Side-chain swaps in a minibinder against UPF0336 protein G1H10_08840

The target was the UPF0336 protein G1H10_08840 from Actinomycetes, or possibly one domain of it. Its binding site combined a helical surface, including nonpolar phenylalanine, isoleucine and methionine side chains, with a neighbouring stretch of β-strand and several loops. The binder was a 92-residue miniprotein with four strands and two helices.

Target sequence: MAIDSSAVGRVYPPQPYEVSREKVREFAEAIGDTNPVYVDVEAAKEASHDDVVAPPTFVMIPVMRGFDILMEDLGIEYARVVHVDQYFNYSRPLVVGDRLETTTTLDAIRQVAGNDLLTIRNDVHDAARAHVCTAQATLLIRPEENGDG

Starting binder: SDAIRIAIGPIEPGIYAVAIRASPDASEEEIDEALDELEEELEEELGDVDDARVLVTVPADQLEAAKEAIRERLPDRNLIVATDRYEDPGDN

A model of the two together, with the target as the first chain:
């Protein structure tokens, strides 16, 4: 069953996220990245940041919360999802203490070999409403199994 | 000579992070062996968790090779592959 193309252009309510020092450290440890800018304020300042910064893929935490909202709206279960591409365009890194708002938009739906191919954009702004990052995902949604089962 | 480094750890309930880092000299065989190890670790960590999500962070110069290898070797896992560098969005 194909996703209704009238959903293209939907913009979901902004979701808040606060970047904490502890979560940044945990994330850096989880991915085994020992770059000192993720844990040491002086190293981050020597790299011209205001405080410890998060690794580039950390933004996926608030981004995936945006996916959850979109998936629920469209009736998509994650078992049907194949994550094809993920890109980021940063104006600046996330910094510990950032109070972010992430706005998720469904930019496009295409049909590919019986699957839906979704382009999803997440716009991340800080508390001053300055742009921090735009993320773009391409998701392939496999068709539902027989819905009467 | 440790040509491939993999680290994996939980971030939030149902969300795991993985880093894959290959030396510039890593062969296709070494990359394939590392992906076998990744699959075994994911099976141990995730088990029966159907909606677990895995964020794979790779060095920028290995992004396309990692995506291709992951699609071929782990097509049934919902892996999110992204690079470990910031990009300036330019003047767009």
């Amino acid at each position: 069953m194909a996703i209704d193309s009238s959903a293209v252009g939907r913009v979901y309510p902004p979701q808040p996220y606060e970047v904490s020092r502890e979560k940044v450290r945990e994330f850096a440890e989880a991915i085994g990245d020992t770059n000192p800018v993720y844990v040491d304020v002086e190293a981050a300042k020597e790299a011209s940041h205001d405080d410890v910064v998060a690794p580039p893929t950390f933004v996926m935490i608030p981004v995936m919360r945006g996916f959850d909202i979109l998936m629920e709206d469209l009736g998509i279960e994650y078992a049907r999802v194949v994550h094809v591409d993920q890109y980021f365009n940063y104006s600046r890194p996330l910094v510990v203490g950032d109070r972010l708002e992430t706005t998720t938009t469904l930019d496009a739906i295409r049909q590919v070999a019986g699957n839906d191919l979704l382009t999803i954009r997440n716009d991340v702004h800080d508390a001053a409403r300055a742009h921090v990052c735009t993320a773009q995902a391409t998701l392939l949604i496999r068709p539902e199994e027989n819905g009467d089962g | 000579s440790d040509a491939i480094r993999i680290a994996i750890g939980p971030i939030e309930p149902g969300i795991y992070a993985v880093a894959i880092r290959a030396s510039p000299d890593a062969s296709e065989e070494e990359i394939d062996e590392a992906l076998d190890e990744l699959e075994e670790e994911l099976e141990e960590e995730l088990g029966d968790v159907d909606d677990a999500r895995v964020l794979v962070t790779v060095p920028a110069d290995q992004l396309e090779a990692a995506k291709e290898a992951i699609r071929e070797r782990l097509p049934d896992r919902n892996l999110i592959v992204a690079t470990d560098r910031y990009e300036d969005p330019g003047d767009n």

All structures and outcomes here were computed, and none was checked by experiment. Each round altered the best design so far, called the incumbent, and was judged against it.

1. A19→G was predicted to improve binding greatly. In the binder's second strand, A19 had rested against target I31, whereas glycine only grazed target A30 and I31. Binder T57, on the third strand, now reached I31. Removing the methyl group probably let the sheet settle more closely against this part of the target. The variant became the incumbent.

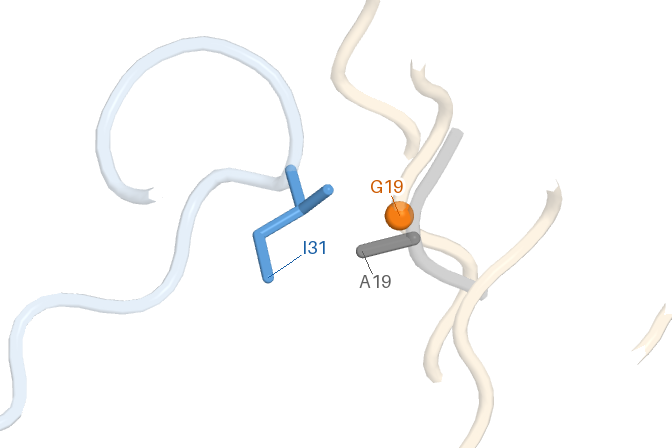
Binder A19→G beside target I31, with the old side chain in gray, the new one in orange and target residues in blue. Throughout, dashed lines are the polar contacts of just the one model drawn; the discussion ignores those that don't recur across predictions.

2. I11→V left the modelled interface about as good as before. This first-strand position kept its backbone hydrogen bond to target K23 and its contact with F27, but the shorter valine no longer reached I61. Binder E12 gained contact with I61 and a salt bridge to K23, which may have compensated. The incumbent stayed.

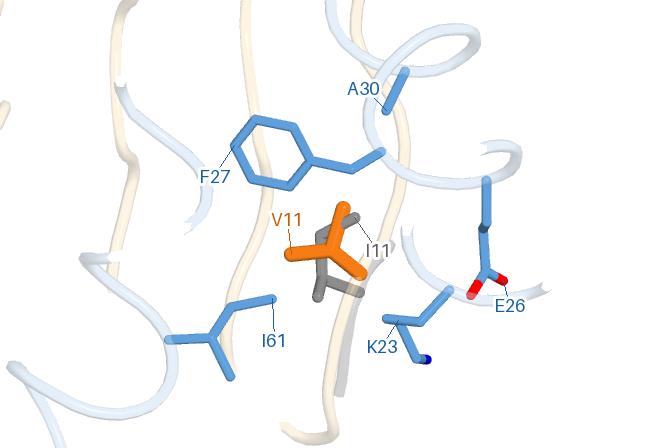
Binder I11→V with target K23, F27 and I61.

3. A17→L came out far behind in the prediction. Alanine, in the second strand, had touched target F27, and leucine extended to A30 and I31 as well. However, the backbone hydrogen bond between binder I8 and target A30 disappeared, as did the contact of binder I11 with target I61. The larger side chain probably wedged the surfaces apart, even though it touched more residues itself. Alanine was retained.

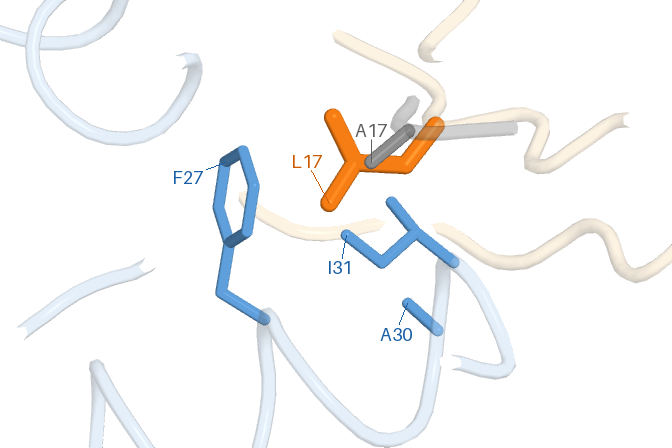
Binder A17→L with target F27, A30 and I31.

4. With D84→E, the modelled interface deteriorated sharply and the swap was dropped. Both acids placed this binder loop's negative charge near target D33. In the variant, binder E64 also lay near the like-charged target D85, and binder N78 lost its hold on target V81, V82 and H83. The longer side chain may have disturbed the fit along the target's strand, although its own contacts did not explain so large a loss.

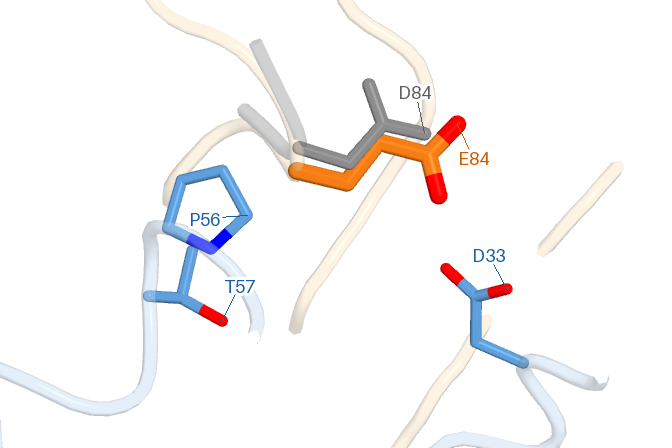
Binder D84→E with target D33, P56 and T57.

5. I11→L + L55→P + P89→K was predicted to impair binding severely. The binder shifted on the target, and position 11 lost its contacts with target K23, F27 and I61. In the third strand, L55 had lain against target F27, T57 and M60, but proline made no lasting contact. The new loop lysine only brushed target N89. Proline lacks a backbone NH and suits the middle of a strand poorly, making it a plausible cause, but the swaps were not separated. None was kept.

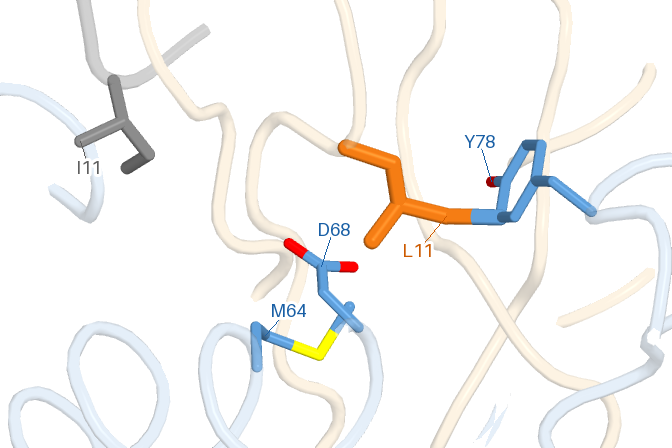
Binder I11→L, with the old binder laid onto the new pose, near target M64, D68 and Y78.

6. I8→A + T83→S + E87→N came out ahead in the prediction and became the incumbent. In the first strand, A8 preserved the backbone hydrogen bond to target A30, while S83 in the fourth strand touched the target only lightly, as threonine had. In the following loop, E87 had made no lasting contact, but asparagine lay against target N89 and hydrogen-bonded to the backbone of Y90. Binder D88 also met target Y87 and formed backbone hydrogen bonding with F88. Closer pairing with the target's strand plausibly outweighed the lost contact between binder I80 and target M60, though the gain belonged to the set as a whole.

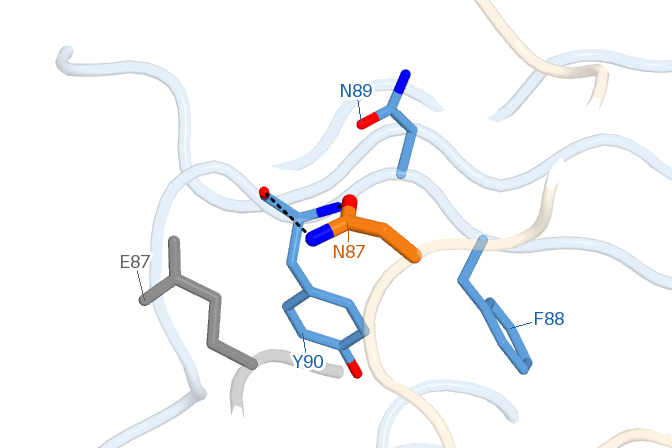
Binder E87→N, with the old binder laid onto the new pose, beside target F88, N89 and Y90.

7. I4→V + I11→V + L74→F made no appreciable difference to predicted binding. Binder positions 4, in the first strand, and 74, in a loop, stayed out of the interface. V11 again kept target K23 and F27 while giving up I61, which binder E12 picked up. The incumbent was unchanged.

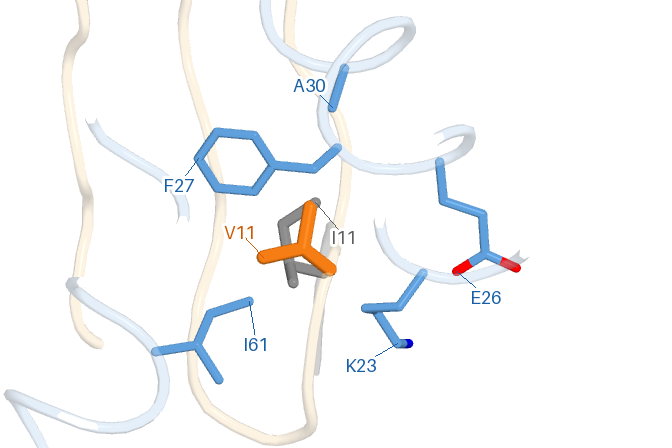
Binder I11→V with target K23, F27 and I61.

8. A17→P was predicted to impair binding. Proline kept the contact with target F27 and added A30, but binder I11 lost its hydrogen bond to target K23 and its packing against F27 and I61. Binder E12 gained a salt bridge to K23 while also approaching the like-charged target E26. Like leucine in round 3, proline seemed to unsettle the adjacent first strand, suggesting that position 17 needed a small residue compatible with a regular sheet. Alanine stayed.

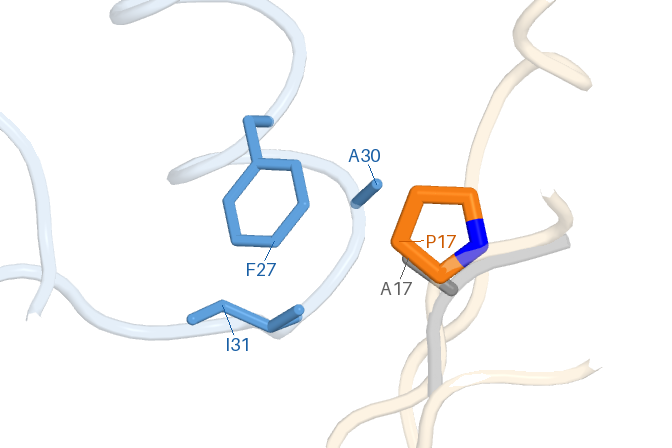
Binder A17→P with target F27, A30 and I31.

9. After E28→D, the modelled interface was neither better nor worse. Neither acid at this position in the binder's first helix made lasting contact with the target, and the charge was conserved. The swap was not adopted.

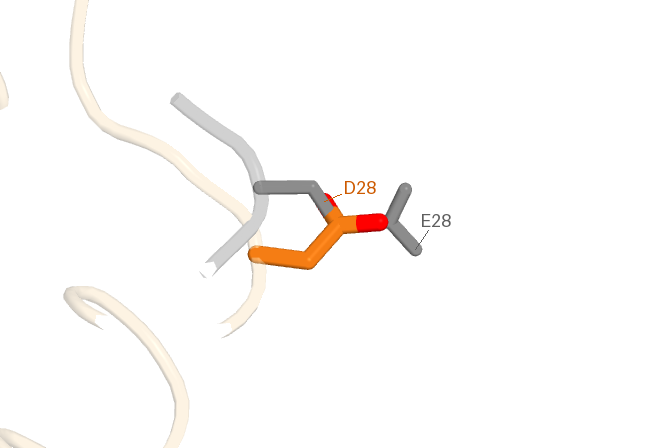
Binder E28→D, with no target residue close enough to be drawn.

10. I11→V + E30→D + G90→N came out level with the incumbent in the prediction and was set aside. Binder positions 30, in the first helix, and 90, in the terminal loop, engaged the target neither before nor after. Valine preserved the contacts with target K23 and F27, and binder E12 again took over the contact with I61.

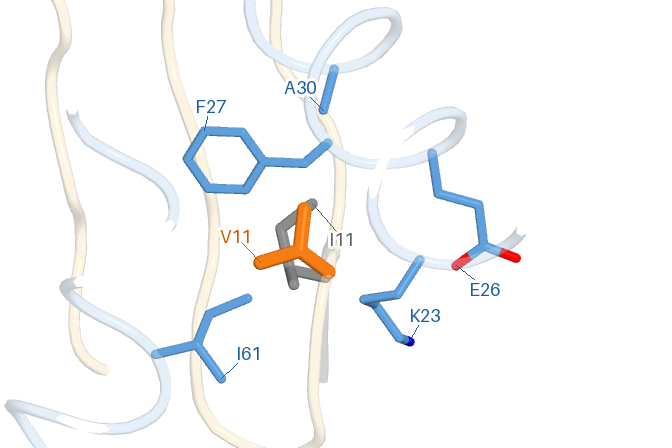
Binder I11→V with target K23, F27 and I61.

11. With N78→D + A82→T + Y86→W, the modelled interface deteriorated. Binder N78, in a loop, had hydrogen-bonded to target Y78 and the backbones of V81 and H83, whereas aspartate only skimmed V81 and H83. Unlike the amide, a carboxylate cannot normally donate a hydrogen bond. In the binder's terminal loop, W86 still lay against target P56, Y90 and P93 but lacked tyrosine's hydrogen bond to the A54 backbone. T82, in the fourth strand, added contact with target T57 and a hydrogen bond to the Q86 backbone. The polar losses probably outweighed these gains, but no swap was isolated. The incumbent remained.

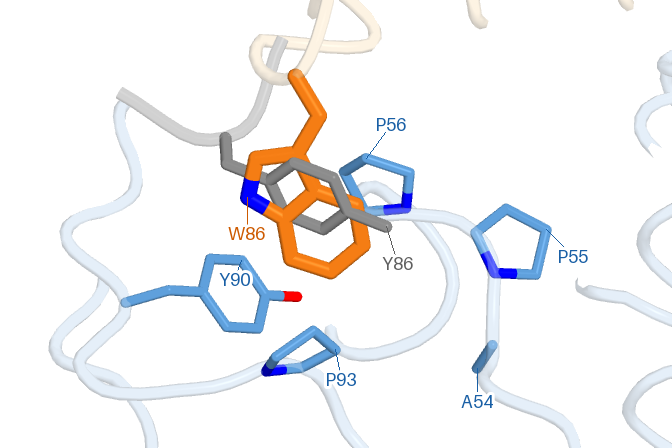
Binder Y86→W, with the old binder laid onto the new pose, among target A54, P56, Y90 and P93.

12. I11→V, now alone on the round 6 incumbent, left predicted binding essentially unchanged. Valine held target K23 and F27 but not I61. Binder E12 touched I61 and exchanged its salt bridge with target R65 for one with K23. Either β-branched side chain appeared adequate here, and isoleucine was retained.

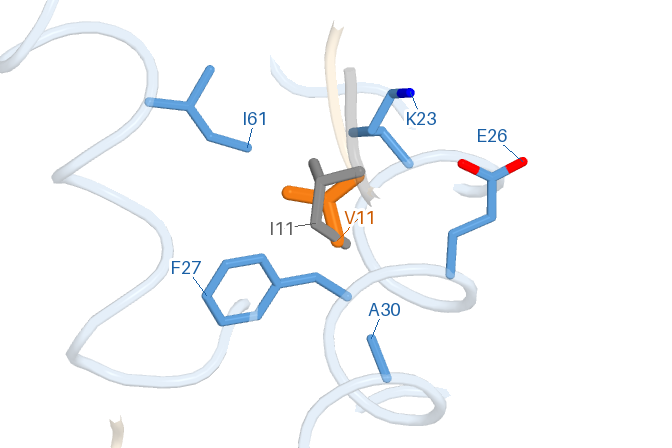
Binder I11→V with target K23, F27 and I61.

13. E12→D + L55→R + Y86→F fell far behind in the prediction. No reliable binding pose emerged, so the new contacts could not be read. In the incumbent, E12 paired with target R65, L55 lay against F27, T57 and M60, and Y86 hydrogen-bonded to the A54 backbone. The swaps shortened the acid, put a charge at a largely nonpolar patch and removed the tyrosine hydroxyl. Any could have contributed, although both this round and round 5 suggested that L55 mattered. All were discarded.

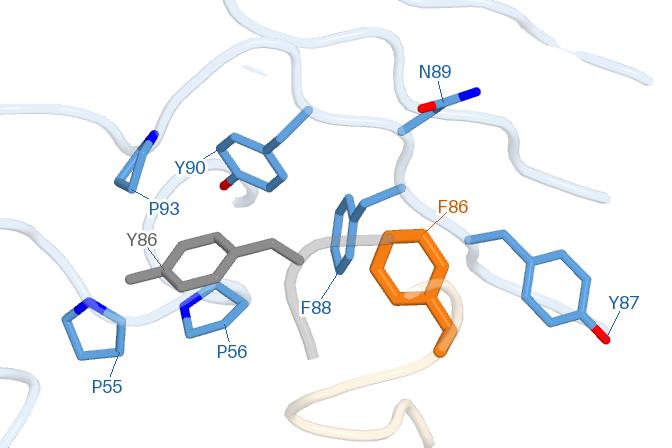
Binder Y86→F, with the variant laid onto the earlier design's pose, near target P56, Y90 and P93.

14. V81→I neither improved nor impaired predicted binding. Both side chains at this fourth-strand position only grazed target Q86, so the extra carbon apparently found nothing useful to cover. Valine stayed.

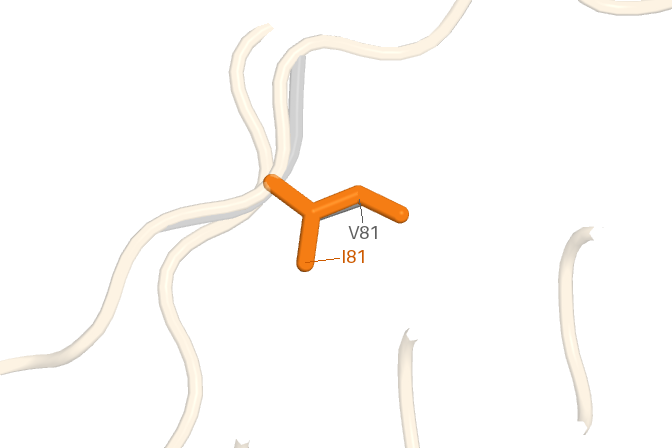
Binder V81→I, with no target residue close enough to be drawn.

15. The modelled interface held steady with E30→D. As in round 10, shortening this acid in the binder's first helix neither made nor broke a target contact. The incumbent stood.

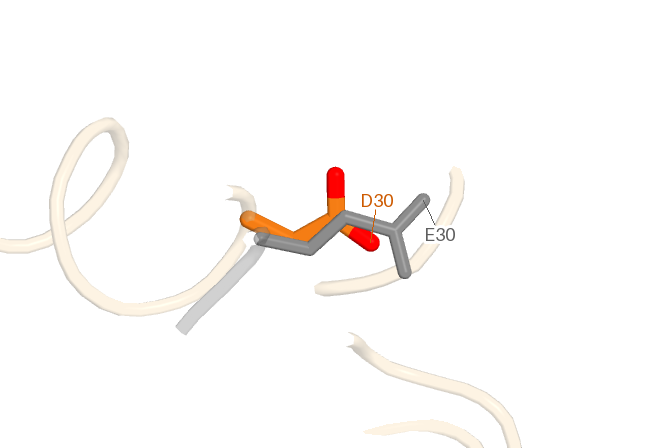
Binder E30→D, with no target residue close enough to be drawn.

16. S23→A + I31→V + I70→L finished about even in the prediction. These binder positions, in a loop, the first helix and the second helix respectively, had no lasting target contacts in either design. Elsewhere, some contacts were traded, with binder R53 replacing binder N78 as the hydrogen-bond partner of target Y78. The set was not carried forward.

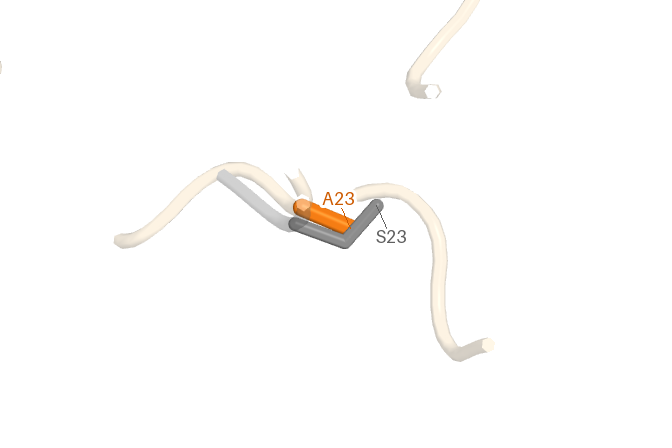
Binder S23→A, with no target residue close enough to be drawn.

17. R71→K had no clear effect on predicted binding. From the binder's second helix, arginine had hydrogen-bonded to the backbone of target V84, while the shorter lysine made no lasting contact. That bond therefore seemed dispensable, but with nothing gained, arginine remained.

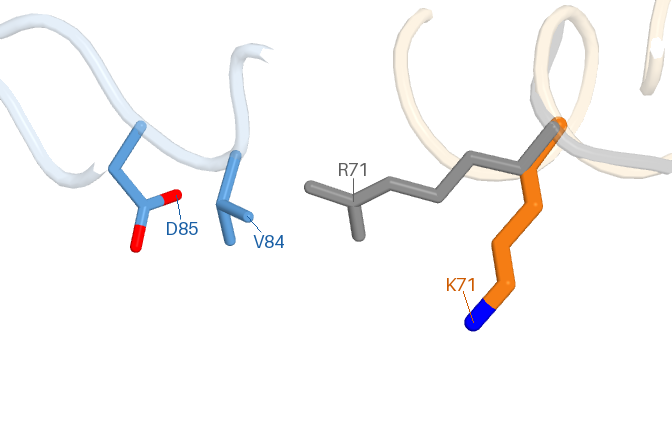
Binder R71→K with target V84 and D85.

18. T57→Q was predicted to impair binding. In the third strand, glutamine kept the packing and hydrogen bond with the target's own T57 and added a hydrogen bond to target D33. It lost the contact with target I31, however, and binder N78 lost its contacts with target Y78, V81 and V82. Compact, branched threonine probably fitted this close approach better than a long amide, and it was kept.

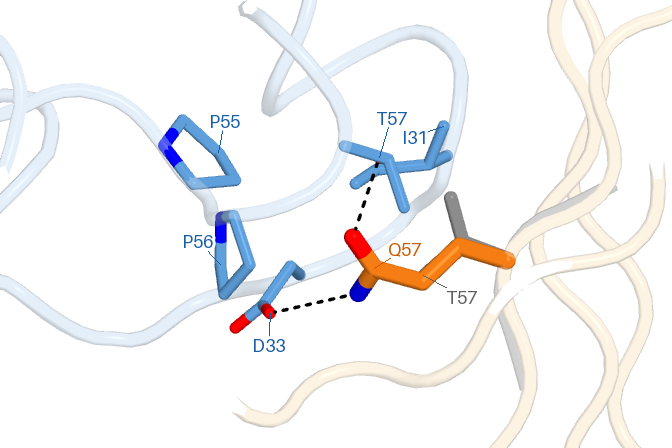
Binder T57→Q with target I31, D33 and T57.

The best design overall was the incumbent from round 6, carrying A19→G + I8→A + T83→S + E87→N. It came out far ahead of the starting binder in the prediction, with a confidently modelled interface.

Final binder: SDAIRIAAGPIEPGIYAVGIRASPDASEEEIDEALDELEEELEEELGDVDDARVLVTVPADQLEAAKEAIRERLPDRNLIVASDRYNDPGDN

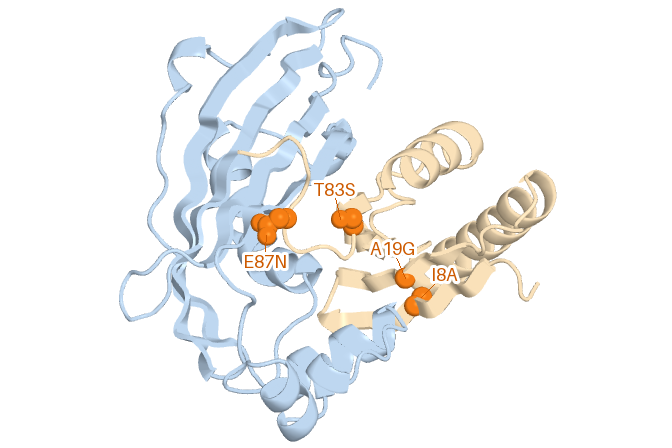
The whole final complex, with the target in pale blue, the binder in pale orange and the side chains that differ from the start as orange spheres.

Against the target's helical surface around F27, A30 and I31, the predictions favored a close-fitting binder sheet, with glycine at 19, alanine at 17 and threonine at 57. Isoleucine or valine served at binder position 11, and L55 covered target F27 and M60, although its importance was inferred only from combined swaps. At the rim, binder E12 and R53 supplied opposite charges for target R65 and D68.

Along the target's strand and nearby loops, the favored design used binder side chains that could hydrogen-bond to exposed backbone: N78 to target V81 and H83, Y86 to A54, and N87 to Y90, with the D88 backbone pairing with target F88. These assignments also rested on combined swaps. The predictions argued against leucine or proline at binder position 17, glutamine at 57 and a longer acid at 84 beside target D33, and gave reason for caution over proline or charge at 55. Conservative swaps away from the interface offered no predicted benefit.